Q: The target is an SKP1 component from Macleaya cordata.

Target sequence: MSTVEKKVIIILKSYDGETFEVDEAIALESETIKQMIEDGCPDDGILLPNVTGNILAKVIEYCKKHVEMSSKLEDDEEKENLKKWDADFVKMID

Starting binder: SKWRQIGLMYVLDAANAPEFLEDARQGKISRKTVRLYIRNLRRQIRIVRRALREERDEFTEEEIKEAENYLKEFERLLKEAEEIDRKLAQ

Predicted structure:
């Protein structure tokens, strides 16, 4: 068992029964999830009762992208790339 | 920006609401889960209202208008969920 690192994992659950293990840094990108964590994170995870697993996976992908790109947001080209990605993401959900 | 991320997350949290609420009306969702959804909506409304009250200078006018629209949508969904909860109590 490899337990040397102190990485915090947040368990998120969809209403259709999907479960996702997400690094805390990624989960904290959502202010909604951040508040749920601050209210207390149950051992069996945080239920998002209004979200299917398909949508929750896309939300997690969105959060990952923004965490990954956060150090690059001062670059005008990378800002434009992120805006394009956000627009495409919203179209995919709608 | 942070408001773009928050706005997209709030919209996405509402995206499955028609499907979820229809399942709830059909009795496919436990009352406990409906009440959890109501609690989550109230939390989201509180978060957006606090941001609009205390952090407005961190946002553009367009972002503020989007947040106000999200708030209206969350309030509409909350009313609908509360009606379903009342019907489930009977």

A: All structures and outcomes here are model predictions, not experimental measurements.

Q: Describe the shift in predicted affinity from changing the binder's Y to T at position 10.

A: Predicted affinity holds steady. This position in the first helix has no consistent target contact with either side chain, which may be why the ring is dispensable. The parent, meaning the best design so far, remains the starting binder.

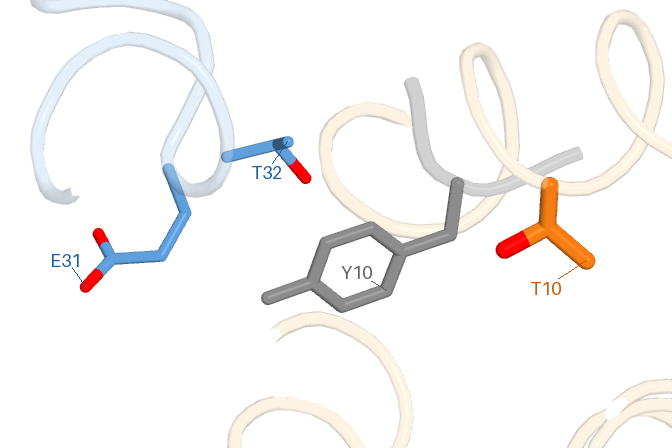
Y to T at position 10, with the old side chain gray, the new one orange and target residues E31 and T32 blue. Each close-up shows one of several predicted models, with close polar atoms joined by dashes; the description keeps to bonds found in a majority of the models.

Q: Does combining L to V at position 12, A to V at 14 and E to D at 19 favour binding or disfavour it?

A: Neither, the predictions suggest. In the first helix, V12 rests against the target's V51, I55 and V59, where leucine only grazed V59. Positions 14 and 19 lose their faint contacts. Other gains along this helix may be offset by the second helix losing contact with the target's M36 and Q35. The parent stays.

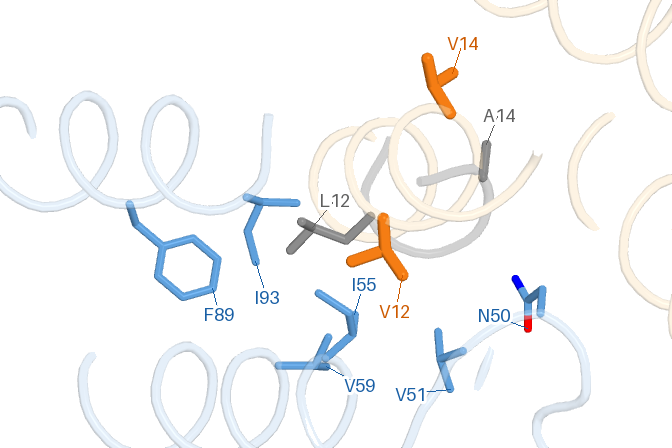
L to V at position 12 and A to V at 14, with target residues N50, V51, I55 and V59.

Q: What happens to binding if we go with Q to S at position 5, L to K at 8 and Y to A at 10?

A: It's predicted to be roughly unchanged, so these changes are dropped. Binder position 8 trades the target's Y62 for V90, while S5 and A10 make no lasting contact. Lysine's long carbon stem may partly stand in for leucine.

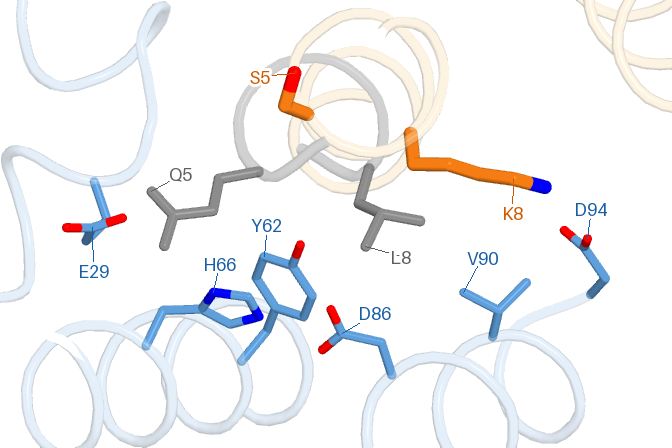
L to K at position 8 and Q to S at 5, with target residues E29, Y62 and V90.

Q: After E to L at position 19, how well does this binder bind?

A: Probably about as well as before, by prediction. Glutamate brushes the target's Y15 and T52, and leucine brushes only Y15. The position seems too peripheral for its charge to matter much, and the parent stays.

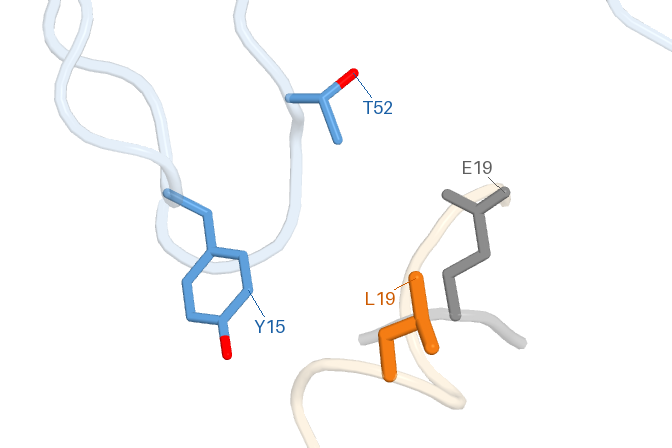
E to L at position 19, with target residues Y15 and T52.

Q: For binding to the target, is A to L at position 15 an upgrade or a downgrade?

A: Neither; a predicted sideways move. Alanine has no steady contact here, and the longer leucine only just reaches the target's I93, apparently burying too little surface to help. Alanine stays.

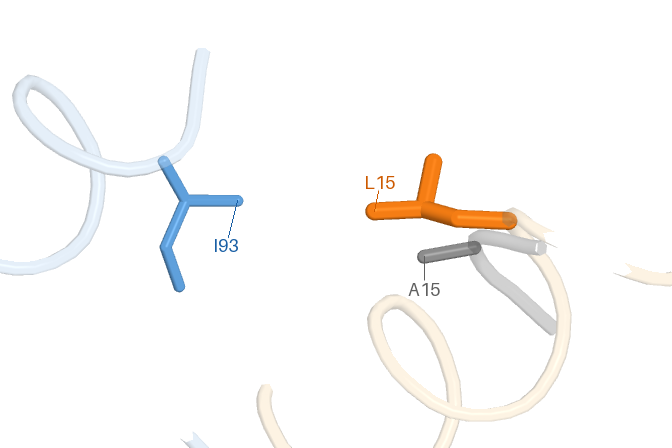
A to L at position 15, with target residue I93.

Q: Can you tell me whether R to K at position 4, with Y to F at 37, damages the interface?

A: No, binding is expected to hold. R4 skims the target's Y62 and D86, whereas K4 forms a salt bridge with its E29 and a hydrogen bond with H66. In the second helix, F37 keeps tyrosine's contact with the target's N50 but loses P49. Gain and loss may cancel, and neither change is kept.

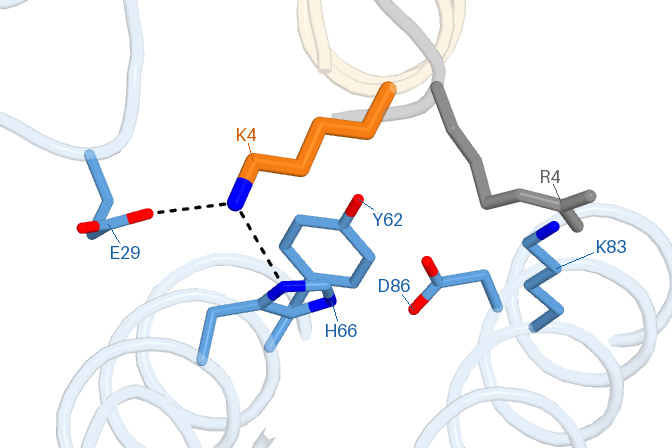
R to K at position 4, with target residues E29, Y62, H66 and D86.

Q: Describe the effect on predicted affinity of A to M at position 17.

A: Predicted affinity stays level. Methionine reaches from the first helix to lie against the target's N50, which alanine hardly meets. A greasy side chain may gain little from such a polar partner. The parent is still the starting binder.

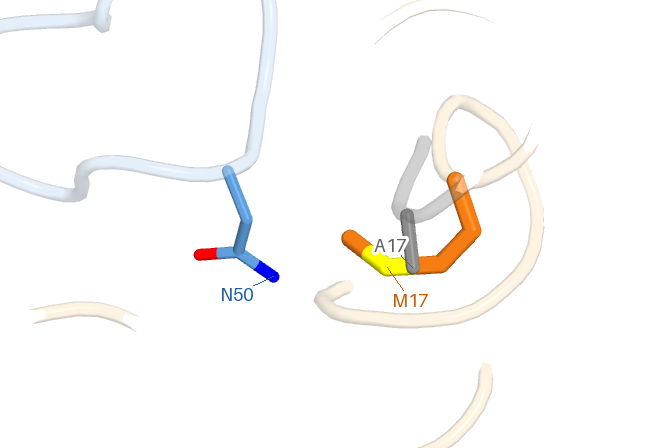
A to M at position 17, with target residue N50.

Q: Does N to D at position 16, together with Q to A at 44, favour binding or disfavour it?

A: It favours predicted binding, and this becomes the parent. In the first helix, D16 retains asparagine's hydrogen bond to the backbone of the target's T52 but packs less against V51 and T52. In the second, A44 gives up glutamine's contact with the target's T32. Meanwhile the binder's L12 gains the target's I33. Better seating of that leucine might contribute, but the contacts don't clearly explain the gain, and neither change can be credited alone.

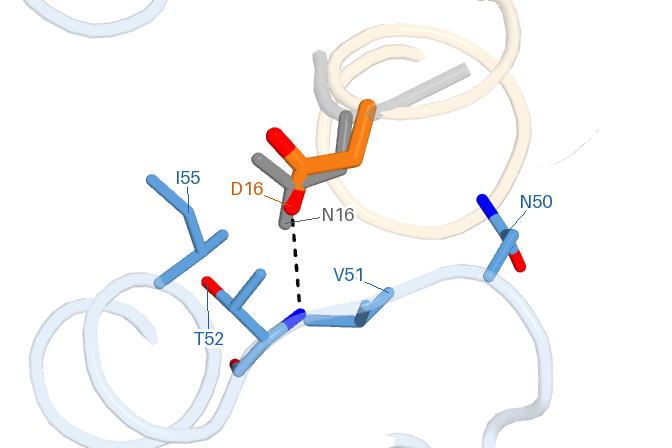
N to D at position 16, with target residues N50, V51, T52 and I55.

Q: What happens to binding with F to T at position 20 and N to Y at 40?

A: Predicted binding gets weaker, so the parent stands. F20, in the first helix, covers the target's loop residues P49 and N50; threonine meets Y15 and N50 instead. Y40, in the second, firms up faint contacts with the target's M36 and P49, while the binder's I47 loses the target's E31. Aromatic rings stack well on proline, so removing F20 is a plausible cause, though this step doesn't isolate it.

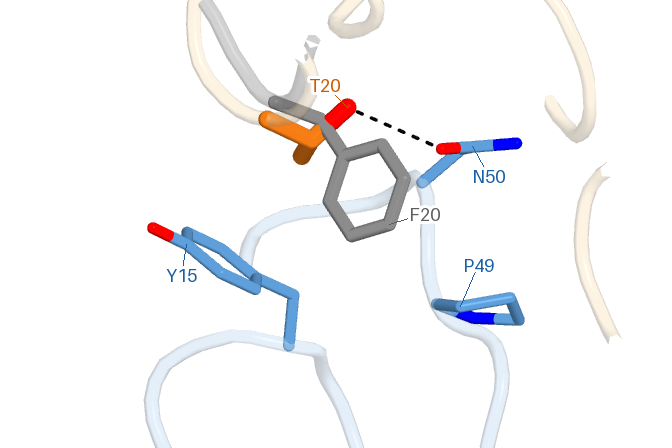
F to T at position 20, with target residues Y15, P49 and N50.

Q: After R to H at position 43, how well does this binder bind?

A: About as well as the parent, the model suggests. This second-helix position loses its salt bridge to the target's D39, but histidine stays against Q35, hydrogen bonds to it and also meets E31. The trade looks even, and arginine stays.

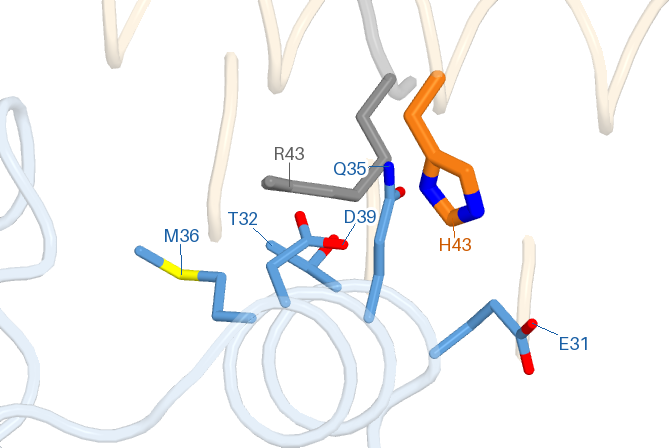
R to H at position 43, with target residues E31, Q35 and D39.

Q: Is the variant with L to Y at position 8 and F to Y at 20 an upgrade or a downgrade?

A: A large predicted downgrade, and it is discarded. In the parent, L8 sits against the target's S30 and Y62, and F20 against its P49 and N50. The variant cannot be placed reliably, so there are no new contacts to read. Extra bulk or a buried hydroxyl at either site could be responsible.

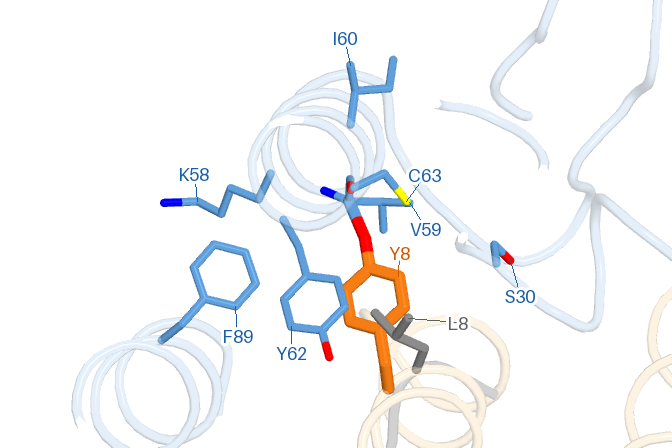
L to Y at position 8, with target residues S30, V59, Y62 and F89.

Q: Would L to D at position 8, D to N at 16 and F to I at 20 damage the interface?

A: Yes, predicted binding suffers badly, and the parent stays. No dependable bound arrangement emerges. Aspartate puts a charge where leucine met the target's Y62, and isoleucine removes the ring beside its P49; either could be costly. N16 was compatible with docking in the starting binder, so it seems unlikely to explain this alone.

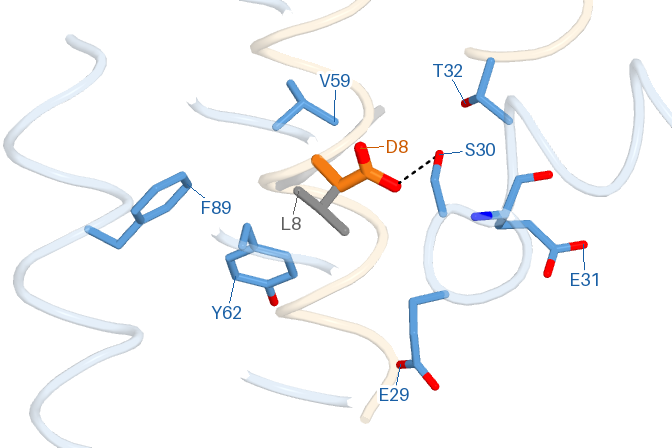
L to D at position 8, with target residues S30, V59, Y62 and F89.

Q: Describe how predicted affinity responds to Q to R at position 5, Y to E at 10 and R to Q at 46.

A: Predicted affinity falls, so none is kept. Q5 hydrogen bonds to the backbone of the target's E29 and E31; arginine instead makes a salt bridge to E29 and leans on Y62 and H66. Position 10 moves from grazing the target's D94 to hydrogen bonding with its T32, and position 46 stays out of contact. However, the binder's L8 loses the target's S30, and L12 loses the target's T32 and I33. The new polar contacts may pull the first helix out of its seat.

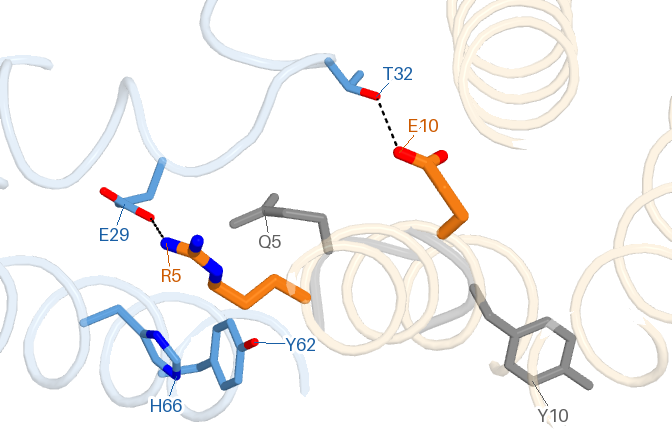
Q to R at position 5 and Y to E at 10, with the parent laid onto the new pose beside target residues E29, T32, Y62 and H66.

Q: Does L to Q at position 12, with F to H at 20, favour binding or disfavour it?

A: It strongly disfavours predicted binding, and the parent is retained. L12 normally nestles among the target's T32, I33 and V59, while F20 covers its P49 and N50. The variant has no trustworthy docked structure. Both replacements are more polar and may be harder to bury, but their effects can't be separated.

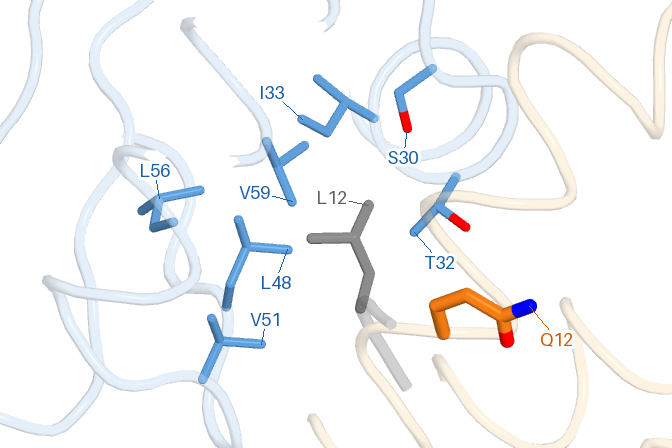
L to Q at position 12, with the variant laid onto the parent's pose beside target residues T32, I33, V51 and V59.

Q: What happens if we go with F to N at position 20 and L to Y at 36?

A: Modelled binding gets much weaker, so both are dropped. The parent's F20 and L36 approach the target's P49 from different helices, also touching its N50 and L47 respectively. The variant's placement is too uncertain to give contacts. A small polar residue on one side and a bulkier one on the other may spoil the fit around this loop.

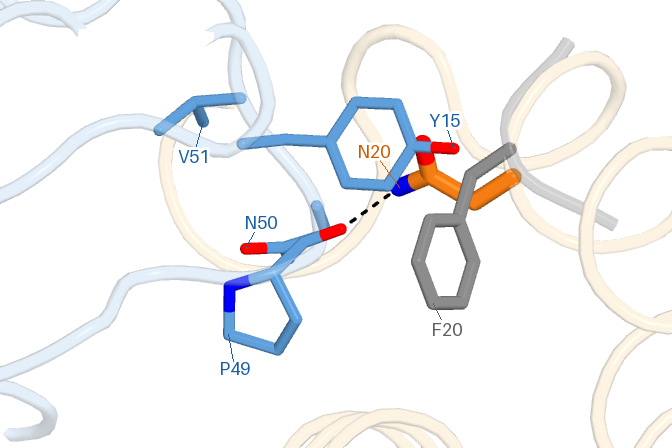
F to N at position 20, with target residues Y15, P49, N50 and V51.

Q: After L to V at position 8, how well does this binder bind?

A: It is expected to bind about as well as before. Valine keeps the target's Y62 but loses S30, while the binder's V11 and D16 settle against the target's V59 and T52 respectively. A smaller nonpolar side chain seems tolerated, though the parent keeps leucine.

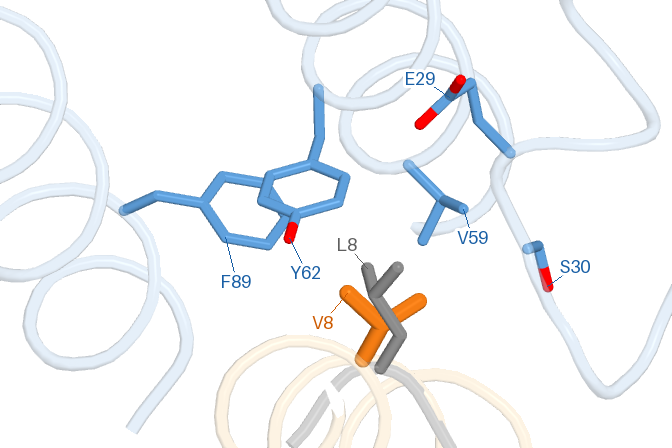
L to V at position 8, with target residues S30, V59 and Y62.

Q: Is T to Q at position 33 an upgrade or a downgrade?

A: A predicted upgrade, and it becomes the parent. Threonine, in the second helix, simply rests on the target's P49. Glutamine keeps that contact, extends to the target's L47 and hydrogen bonds to the backbone of P49. Some contacts shift elsewhere, but the likely advantage is an amide with enough reach to meet the loop's backbone carbonyl.

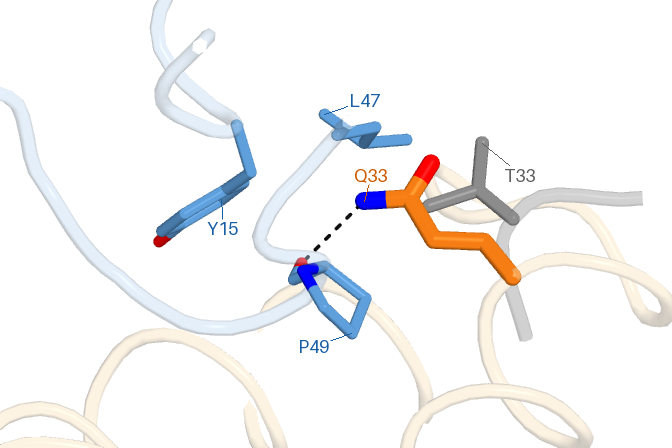
T to Q at position 33, with target residues Y15, L47 and P49.

Q: Can you tell me whether Q to R at position 33, with R to K at 39, damages the interface?

A: Yes, binding is predicted to suffer, so the parent stays. R33 touches the target's L47 but loses both the packing and the hydrogen bond at P49, and the binder's Y37 also leaves that proline. K39 preserves arginine's salt bridge to the target's D39, making position 33 the likelier cause.

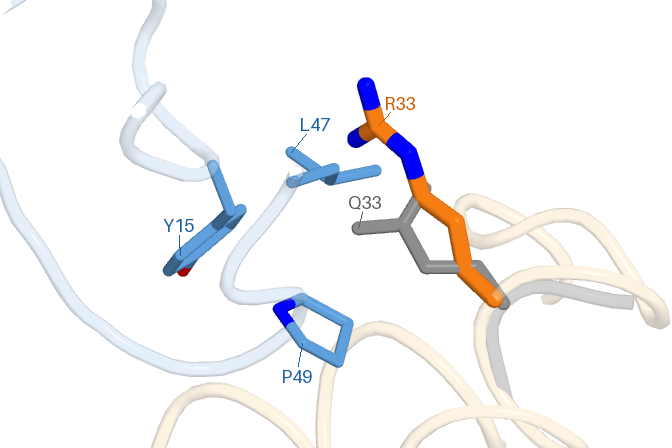
Q to R at position 33, with target residues Y15, L47 and P49.

Q: Describe the effect on predicted affinity of D to Q at position 13, D to L at 23 and I to Y at 47.

A: Predicted affinity rises, and all three carry forward. In the first helix, L23 replaces a hydrogen bond to the target's Y15 with packing against it. In the second, Y47 lies against the target's E31, which isoleucine only grazed. Position 13 still just brushes the target's T32 and N50. Among other gains and losses, the binder's L8 and A15 pick up the target's F89 and I55. Added packing may help, as may shedding negative charge against an acidic target, but no change is isolated.

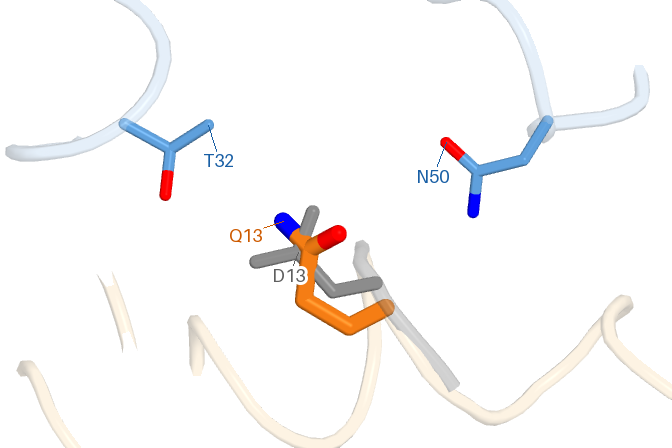
D to Q at position 13, with target residues T32 and N50.

Q: Which design is best overall?

A: The one from that step, with a confidently modelled interface and far better predicted binding than the start. It carries D to Q at position 13, N to D at 16, D to L at 23, T to Q at 33, Q to A at 44 and I to Y at 47.

Final binder: SKWRQIGLMYVLQAADAPEFLELARQGKISRKQVRLYIRNLRRAIRYVRRALREERDEFTEEEIKEAENYLKEFERLLKEAEEIDRKLAQ

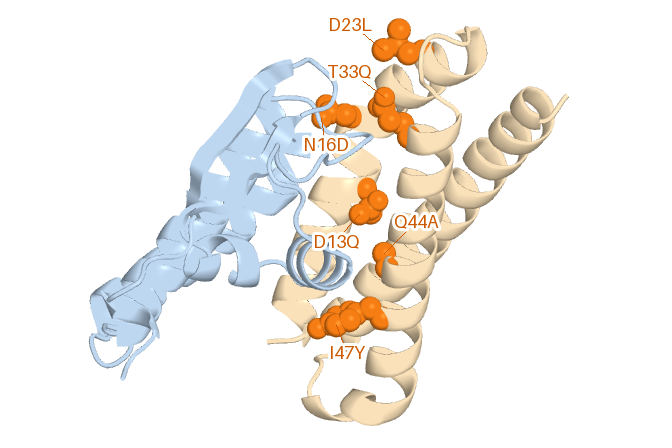
The final complex, with the target pale blue, the binder pale orange and side chains that differ from the start as orange spheres.

Q: What does this target want from a binder?

A: The predictions favour a nonpolar face on the first helix, with L8 against the target's V59, Y62 and F89, L12 against its T32 and V59, and F20 against its Y15, P49 and N50. Valine appears tolerated at 8 and 12, and even lysine at 8 in one combination.

They also favour hydrogen bonds to the target's loop, from D16 to its T52 and from Q33 to its P49 backbone, with the binder's L36 packed alongside. Glutamine at 33 is the only gain traced to a single change. Around the edge, the best design sets L23 on the target's Y15 and Y47 on its E31. The binder's Q5 bonds to the target's backbone, R4 pairs with the target's E29, and R39 and R43 pair with its D39.

The predictions argue against replacing F20, since every variant lacking it fares worse, though always alongside other changes. With the same caveat, avoid tyrosine or aspartate at 8, glutamine at 12, arginine at 33 and tyrosine at 36. Extra contacts alone often bring no predicted gain, so favour those that leave the nonpolar face seated and the backbone hydrogen bonds intact.